A phenylalanine on a loop is the landmark of this site on an HTH LytTR-type domain-containing protein from Alteromonadales. The starting design, a 69-residue minibinder, gathers around it with parts of its first two helices and their adjoining loops.

Target sequence: MESEFQNQFCYVSTLEHQSTFYGKYIYLYTDKGQLSLTNDGLEYLGKKHNYSITRSSIKNIEISHYSRVAKPFKLNCIKISYISDLVENTIYLTPTASGFTPIYKINQLVKNWFSKLMEIMPELQNT

Starting binder: GLSDDELRDELAFFLDKWDILRAYVGGSEDEHFEIAFDAAVYFYDIESPDAQRQARRYLRRELREYLRQ

Here is the predicted structure of the unmutated complex.
């Protein structure tokens, strides 16, 4: 696996969190950890939560954005819809560098991760 | 420490949170300052105590100017 897709510092948010006032506008993320591309899909190891998302469980991957962050830029993220325990779940992934990372660099990381995921999961490109 | 570009990015983020807090959330200006500052520190992963002190001093100065407009 390419090193730039291993142990990538990453913030996570959820659909439930994004539905709250503070989650939508003030504190965008629910957890902080590291994201890795694996042979079977994606693995996130965080301070509060771990997520293991197999490629076969993924229903959709798209670039999304947070409702409000800072003018003039939109902050992008990777939105993944997947099935776990027979229920559809949504996770928002925001890869970042270690330390202060400006929004344009975050958006570049999001683009690079999205491009890689679509490359290895071509079955998702036509849905 | 933070560069001038980093401080400007942080200020834009901070003021967005400040405006939202003042418009929709009860509390004092000092309380809203600390929430917006904590949100910015978390978003930008500002871990260095020196960088945090620099940022706080900068944001208090810039907020005073913002409020005079």
């Amino acid at each position: 696996m390419e090193s730039e897709f291993q142990n990538q510092f990453c913030y996570v948010s959820t659909l439930e969190h994004q539905s709250t006032f503070y989650g939508k506008y003030i504190y965008l993320y629910t957890d902080k950890g590291q994201l890795s591309l694996t042979n079977d899909g994606l693995e996130y190891l965080g301070k509060k939560h771990n997520y293991s998302i197999t490629r076969s469980s993924i229903k959709n991957i798209e670039i999304s954005h947070y409702s409000r962050v800072a003018k003039p830029f939109k902050l992008n993220c990777i939105k993944i819809s997947y099935i776990s325990d027979l229920v559809e779940n949504t996770i928002y992934l925001t890869p970042t560098a270690s330390g202060f990372t400006p929004i344009y660099k975050i958006n570049q990381l999001v683009k690079n991760w999205f491009s890689k995921l679509m490359e290895i999961m071509p079955e998702l490109q036509n849905t | 420490g933070l560069s001038d570009d980093e401080l400007r990015d942080e200020l834009a983020f901070f003021l967005d949170k400040w405006d939202i807090l003042r418009a929709y959330v009860g509390g004092s200006e000092d309380e809203h300052f600390e929430i917006a500052f904590d949100a910015a520190v978390y978003f930008y992963d500002i871990e260095s105590p020196d960088a945090q002190r620099q940022a706080r001093r900068y944001l208090r100065r810039e907020l005073r100017e913002y409020l005079r407009q």

That phenylalanine is target F100. The binder also covers the target's helical F21, Y25 and I26, the loop through Y29, and a second loop beginning near R68. Each candidate makes changes to the working design, the best binder so far. All structures and binding effects here come from computation, with no measurement behind them.

## Candidate 1

Scoring D9->E/K17->Q/Y42->Q suggests much poorer binding. In the starting binder, D9 touches target F100, K17 hydrogen-bonds to the backbone of target Y25 and R68, and Y42 lies against target Y29. The variant cannot be placed reliably. Glutamine may fall short of lysine's partners, but no single change can be blamed.

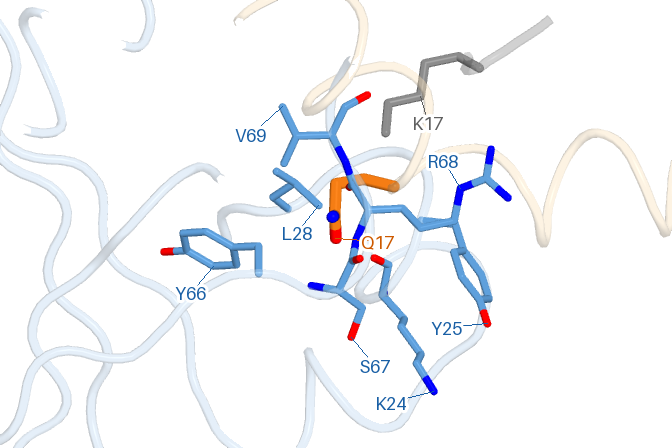
K17->Q overlaid on the earlier pose near target Y25 and R68, with the old side chain gray, the new orange and target residues blue. The close-ups each come from a single predicted structure, whose polar contacts are dashed; the text follows the consensus of the predictions, so the two can differ.

## Candidate 2

D16->W/A39->L likely disfavors complex formation severely. Tryptophan cannot keep D16's salt bridge to target R68, and leucine may crowd target I26 and Y27, where alanine fits. With no dependable pose, both explanations remain inferences.

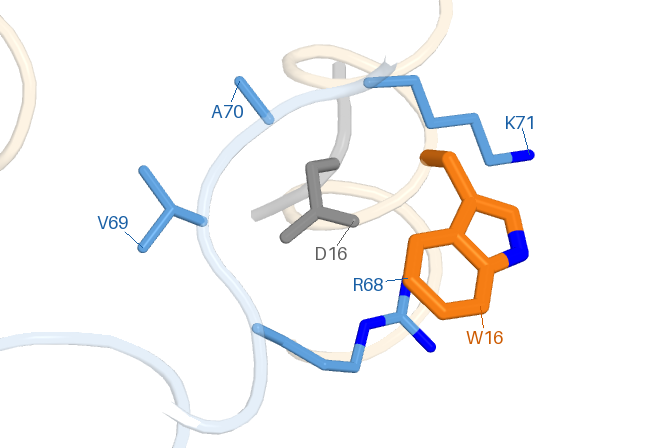
D16->W overlaid on the earlier pose, beside target R68 through K71.

## Candidate 3

The predicted effect of K17->I/I35->G is to reduce binding sharply, and no convincing complex emerges. Isoleucine lacks lysine's hydrogen-bonding amine, while glycine removes the side chain resting on target Y27 and may loosen the binder's second helix.

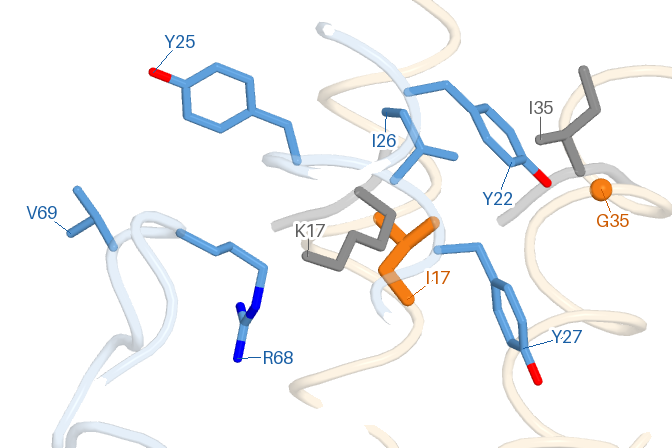
K17->I/I35->G with target Y25, I26, Y27 and R68.

## Candidate 4

Carrying E6->Y/D45->V, the binder is predicted to be far weaker than the working design. E6 originally meets target F100, and D45 pairs with target K32. The new arrangement is uncertain, but losing that charge pair is a plausible cost.

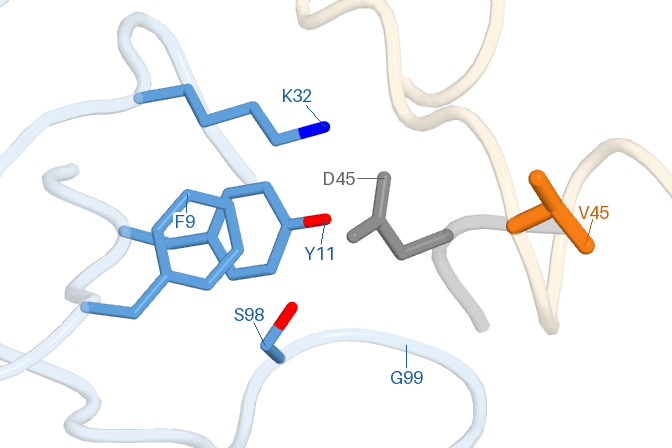
D45->V overlaid on the earlier pose, near target Y11, K32 and G99.

## Candidate 5

Modelling F13->V/A39->L suggests much poorer binding, with no reliable placement. Valine probably covers target V69 and A70 less well than F13's ring, and it suits helices poorly. Leucine at 39 again comes paired with another change, so its own effect is unknown.

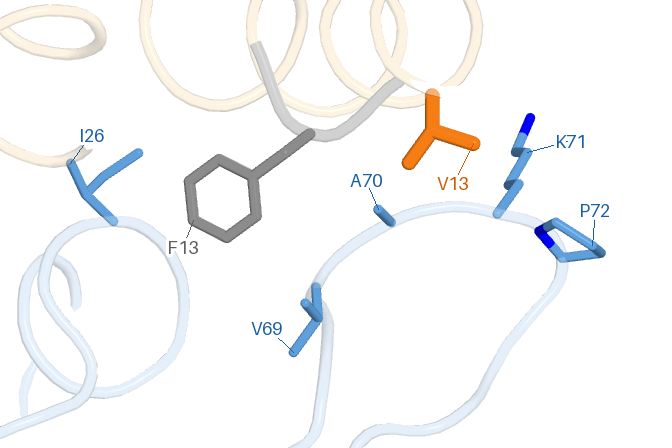
F13->V overlaid on the earlier pose, by target V69 and A70.

## Candidate 6

A12->E/I35->Y is expected to disfavor complex formation strongly. A12 only grazes target A70 and K71, while I35 leans on target Y27. Both replacements are larger and might not fit, though the model is too uncertain to show it.

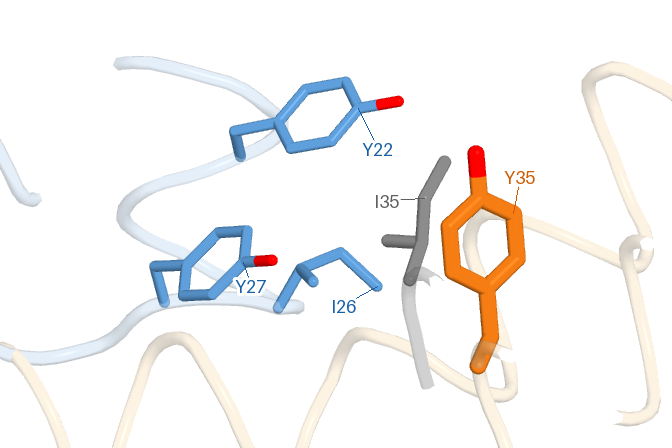
I35->Y overlaid on the earlier pose, near target Y22, I26 and Y27.

## Candidate 7

What D9->E/E10->L does to predicted binding is improve it. E9 still touches target F100 and adds a salt bridge to target K71, plausibly through glutamate's extra reach. L10 only brushes F100. Elsewhere, binder E47 gains a salt bridge to target K32, and binder K17 loses its bond to target R68. Both changes enter the working design and share the credit.

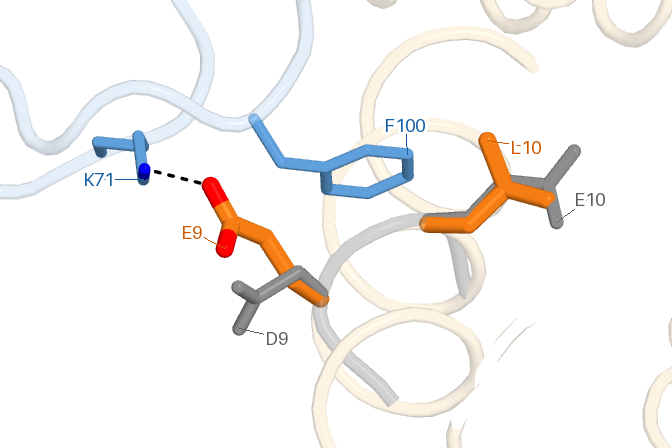
D9->E/E10->L with target K71 and F100, the old binder overlaid on the new pose.

## Candidate 8

With K17->V/D38->Y, the binder is predicted to be much weaker. V17 still meets target I26 but gives up lysine's packing and backbone hydrogen bond with target Y25. Y38, like the aspartate before it, hardly reaches target Y27, so position 17 is the likelier cause.

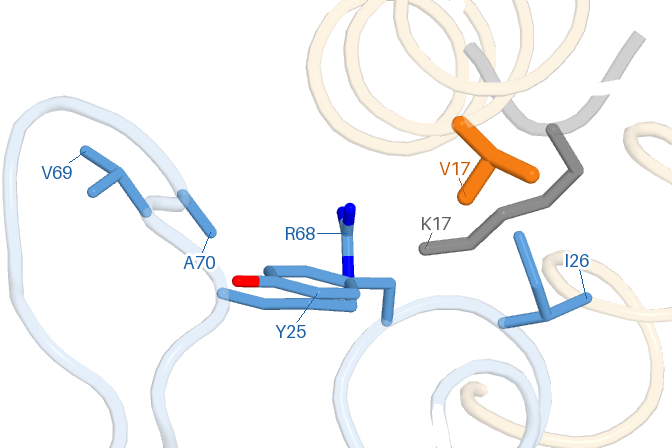
K17->V among target Y25, I26, R68 and V69.

## Candidate 9

Scoring E6->I/I46->D points to far poorer binding. I6 keeps contact with target F100 and adds P102, but D46 abandons the ring that I46 touches and only skims target G99. A carboxylate is probably a poor substitute for that nonpolar contact.

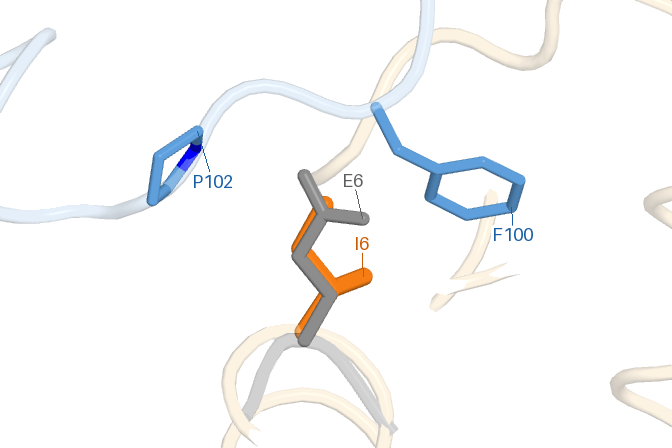
E6->I beside target F100 and P102, the old binder overlaid on the new pose.

## Candidate 10

Y44->W/D45->F likely disfavors complex formation by a wide margin. W44 spreads along target F100 through I103, and F45 lies against target Y11, K32, T96 and G99. However, D45's salt bridge to K32 disappears, and binder F43 leaves target V69. The added aromatic surface apparently fails to compensate.

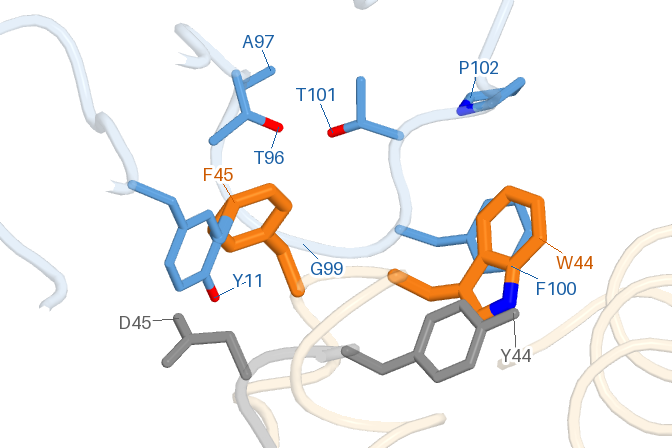
Y44->W/D45->F with target Y11, T96, G99 and F100.

## Candidate 11

The computed effect of L10->D/F13->L is a steep drop in binding, leaving no trustworthy pose. Leucine may not reproduce F13's fit on target V69 and A70. L10 has little contact to lose, but aspartate there could destabilize the first helix.

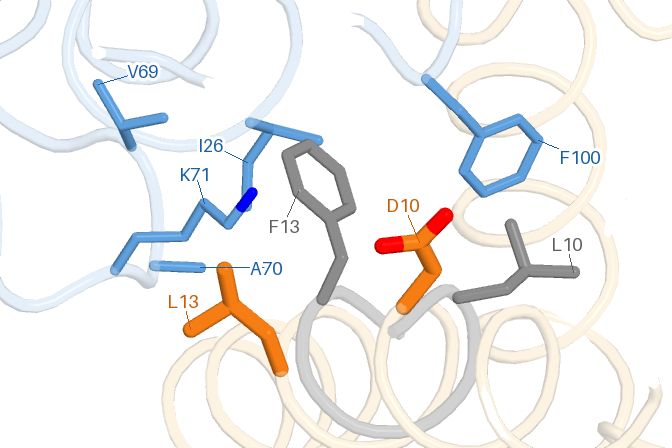
L10->D/F13->L overlaid on the earlier pose, near target V69, A70 and F100.

## Candidate 12

Carrying E9->L/D16->L, the binder is expected to be far weaker. The leucines find nonpolar partners in target F100 and V69, but the salt bridges to target K71 and R68 both go. This basic loop seems to need acidic partners.

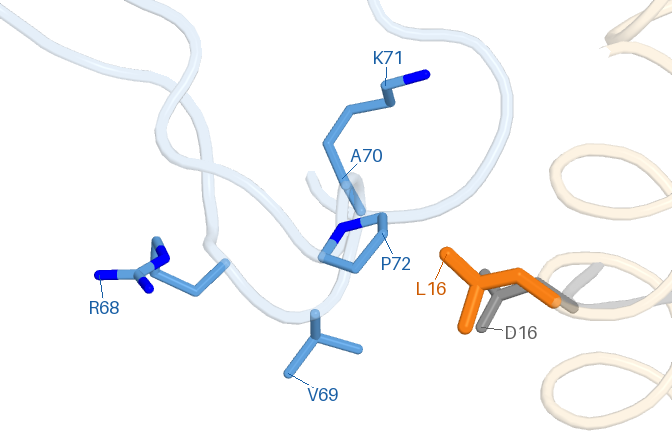
D16->L against target R68 through P72.

## Candidate 13

Modelling F43->L/D45->N suggests much poorer binding, without a credible complex. In the working design, F43 nestles among target L28, Y29, V69 and L75. Leucine may underfill that space, while asparagine keeps D45's size but lacks the charge that pairs with target K32.

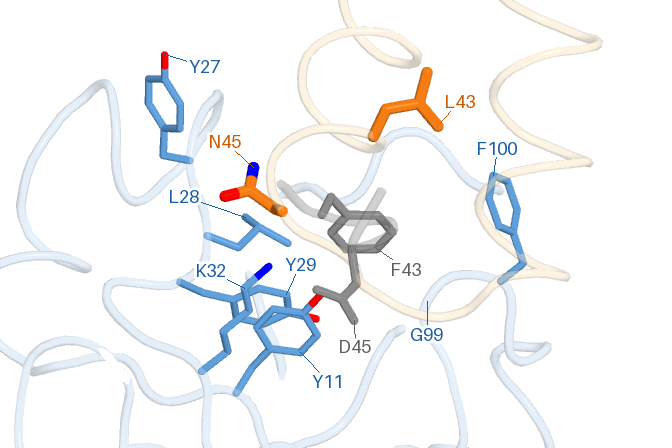
F43->L/D45->N overlaid on the earlier pose, near target Y11, L28, Y29 and K32.

## Candidate 14

E6->W/F13->I/A39->M likely disfavors complex formation, though less drastically than the earlier setbacks. W6 stays on target F100, and I13 keeps target V69 but loses A70. M39 reaches target L28 as binder F43 leaves it, so the longer side chain may merely displace a neighbor.

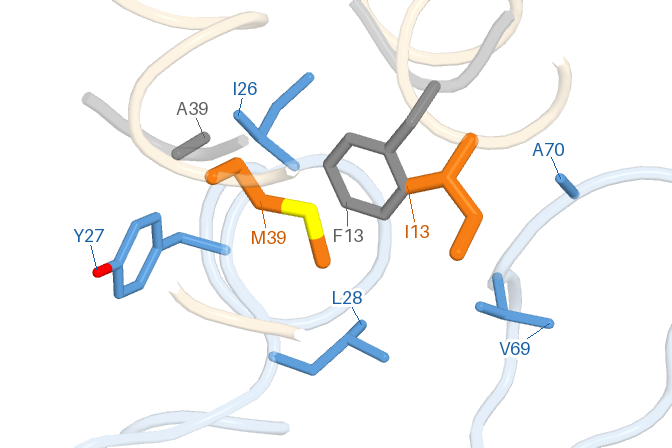
F13->I/A39->M with target I26, Y27, L28, V69 and A70.

## Candidate 15

What Y44->D/E47->F does to modelled binding is reduce it greatly. The changes remove the ring lying on target G99 and F100, along with the acid pairing with target K32 and K47. Either could matter, and the variant's position is too uncertain to tell which.

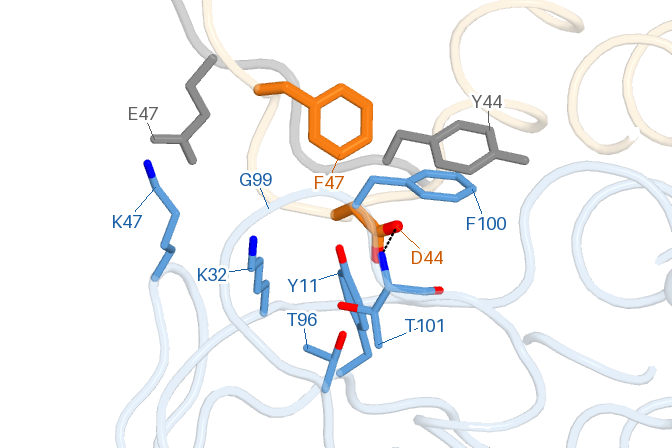
Y44->D/E47->F with target K32, K47, G99 and F100.

## Candidate 16

With D38->Q/Y44->V, the binder is predicted to be much weaker and finds no clear position. Since D38 is peripheral, the likelier loss is Y44's broad contact with target G99 and F100, which a short, branched valine would struggle to match.

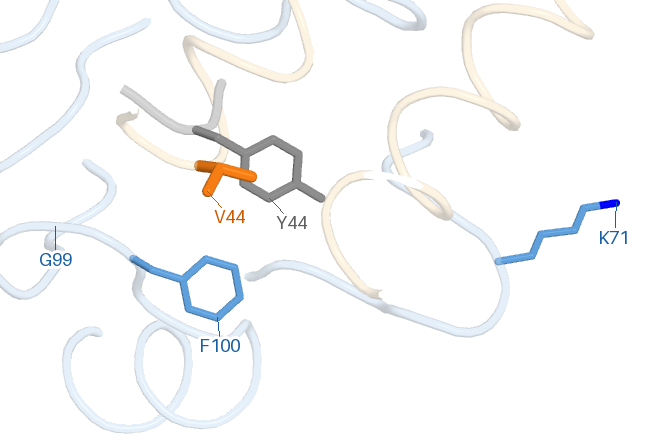
Y44->V near target K71, G99 and F100.

## Candidate 17

Scoring D16->I/F43->L suggests far poorer binding. I16 touches target P72 in place of the salt bridge to R68. L43 lies along target Y27, L28 and Y29 but no longer reaches V69 or L75. Both changes appear to loosen the hold on the same target loop.

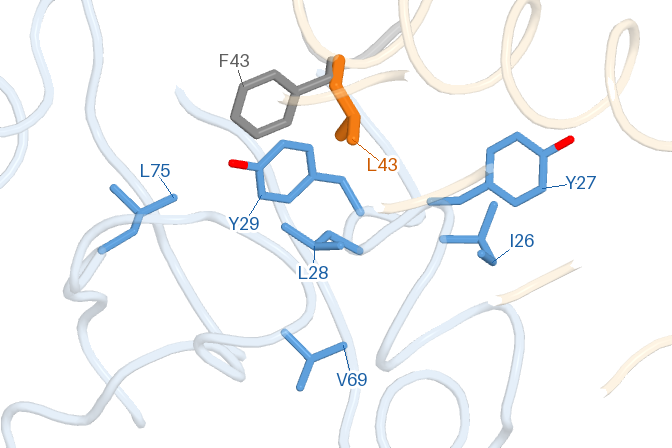
F43->L among target Y27, L28, Y29, V69 and L75.

## Candidate 18

E6->F/Y42->D likely favors complex formation. F6 remains against target F100, while D42 trades tyrosine's contacts with target Y11 and Y29 for a salt bridge and backbone hydrogen bond to K32. Binder D16 also gains a bond to the backbone of target K71. Better charge pairing may explain the gain, but neither change is isolated. Both carry forward.

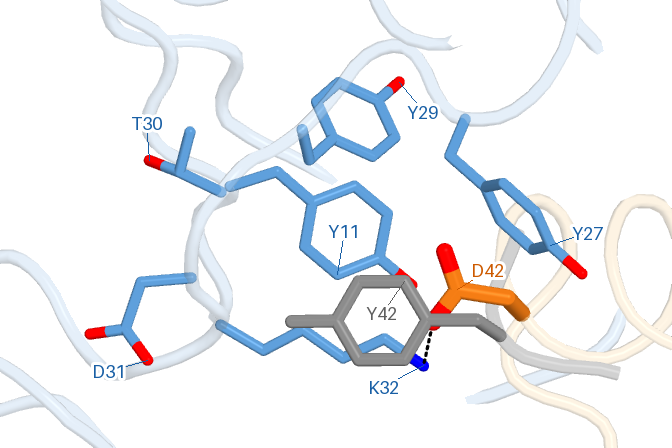
Y42->D with target Y11, Y29 and K32.

## Candidate 19

The predicted effect of F6->E/Y24->E/E65->R is to improve binding. The restored E6 still meets target F100, E24 keeps tyrosine's contact with target F21, and position 65 in the third helix has no lasting target contact before or after. Binder E9 and Y44 regain F100, and binder A12 meets target F73, but these shifts do not clearly explain the result. All three changes are kept.

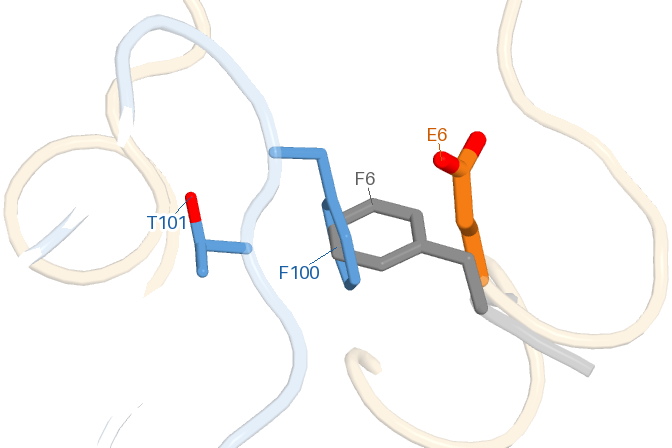
F6->E beside target F100 and T101.

## The resulting design

Candidate 19 is the best overall: GLSDDELRELLAFFLDKWDILRAEVGGSEDEHFEIAFDAAVDFYDIESPDAQRQARRYLRRELRRYLRQ

It differs from the start by D9->E/E10->L/Y24->E/Y42->D/E65->R and is predicted to bind far better, with a confidently modelled interface. In that model, E9 hydrogen-bonds to the backbone of target I103 and D42 to target Y29, so their earlier salt bridges are not fixed features.

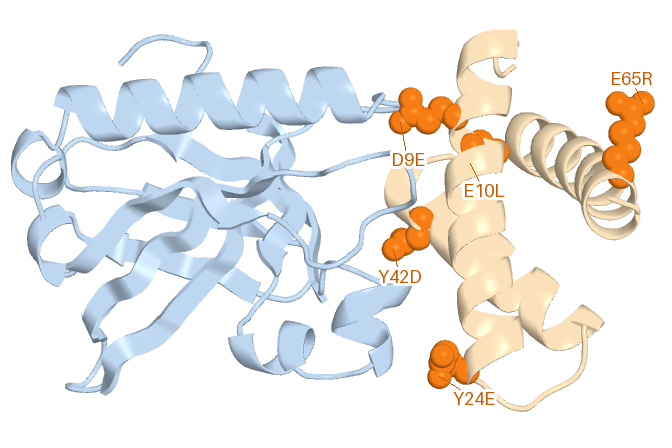
The final complex, with the target pale blue, the binder pale orange and side chains that differ from the start as orange spheres.

## What the target wants

Because changes always come in groups, single-position preferences are inferred. The predictions favor aromatic side chains at three binder positions: F13 over target V69 and A70, F43 against target V69, L75, I103 and I106, and Y44 along target F100 and T101. Nonpolar I46 also meets F100, while binder I20 and L21, never varied, cover target I26.

Around this core, the predictions favor specific polar partners: D16 for target R68, D45 for target K32, and K17 for the backbone of target Y25. Glutamate at binder positions 9 and 24 and aspartate at 42 accompany gains, while position 6 shows no clear preference.

The changes to avoid are shrinking those three aromatics, neutralizing positions 16, 17 or 45, and placing an acid at 46. Enlarging A39 appears only in losing candidates. Above all, the predictions favor keeping the charged partners of target R68 and K32 over trading them for more hydrophobic contact.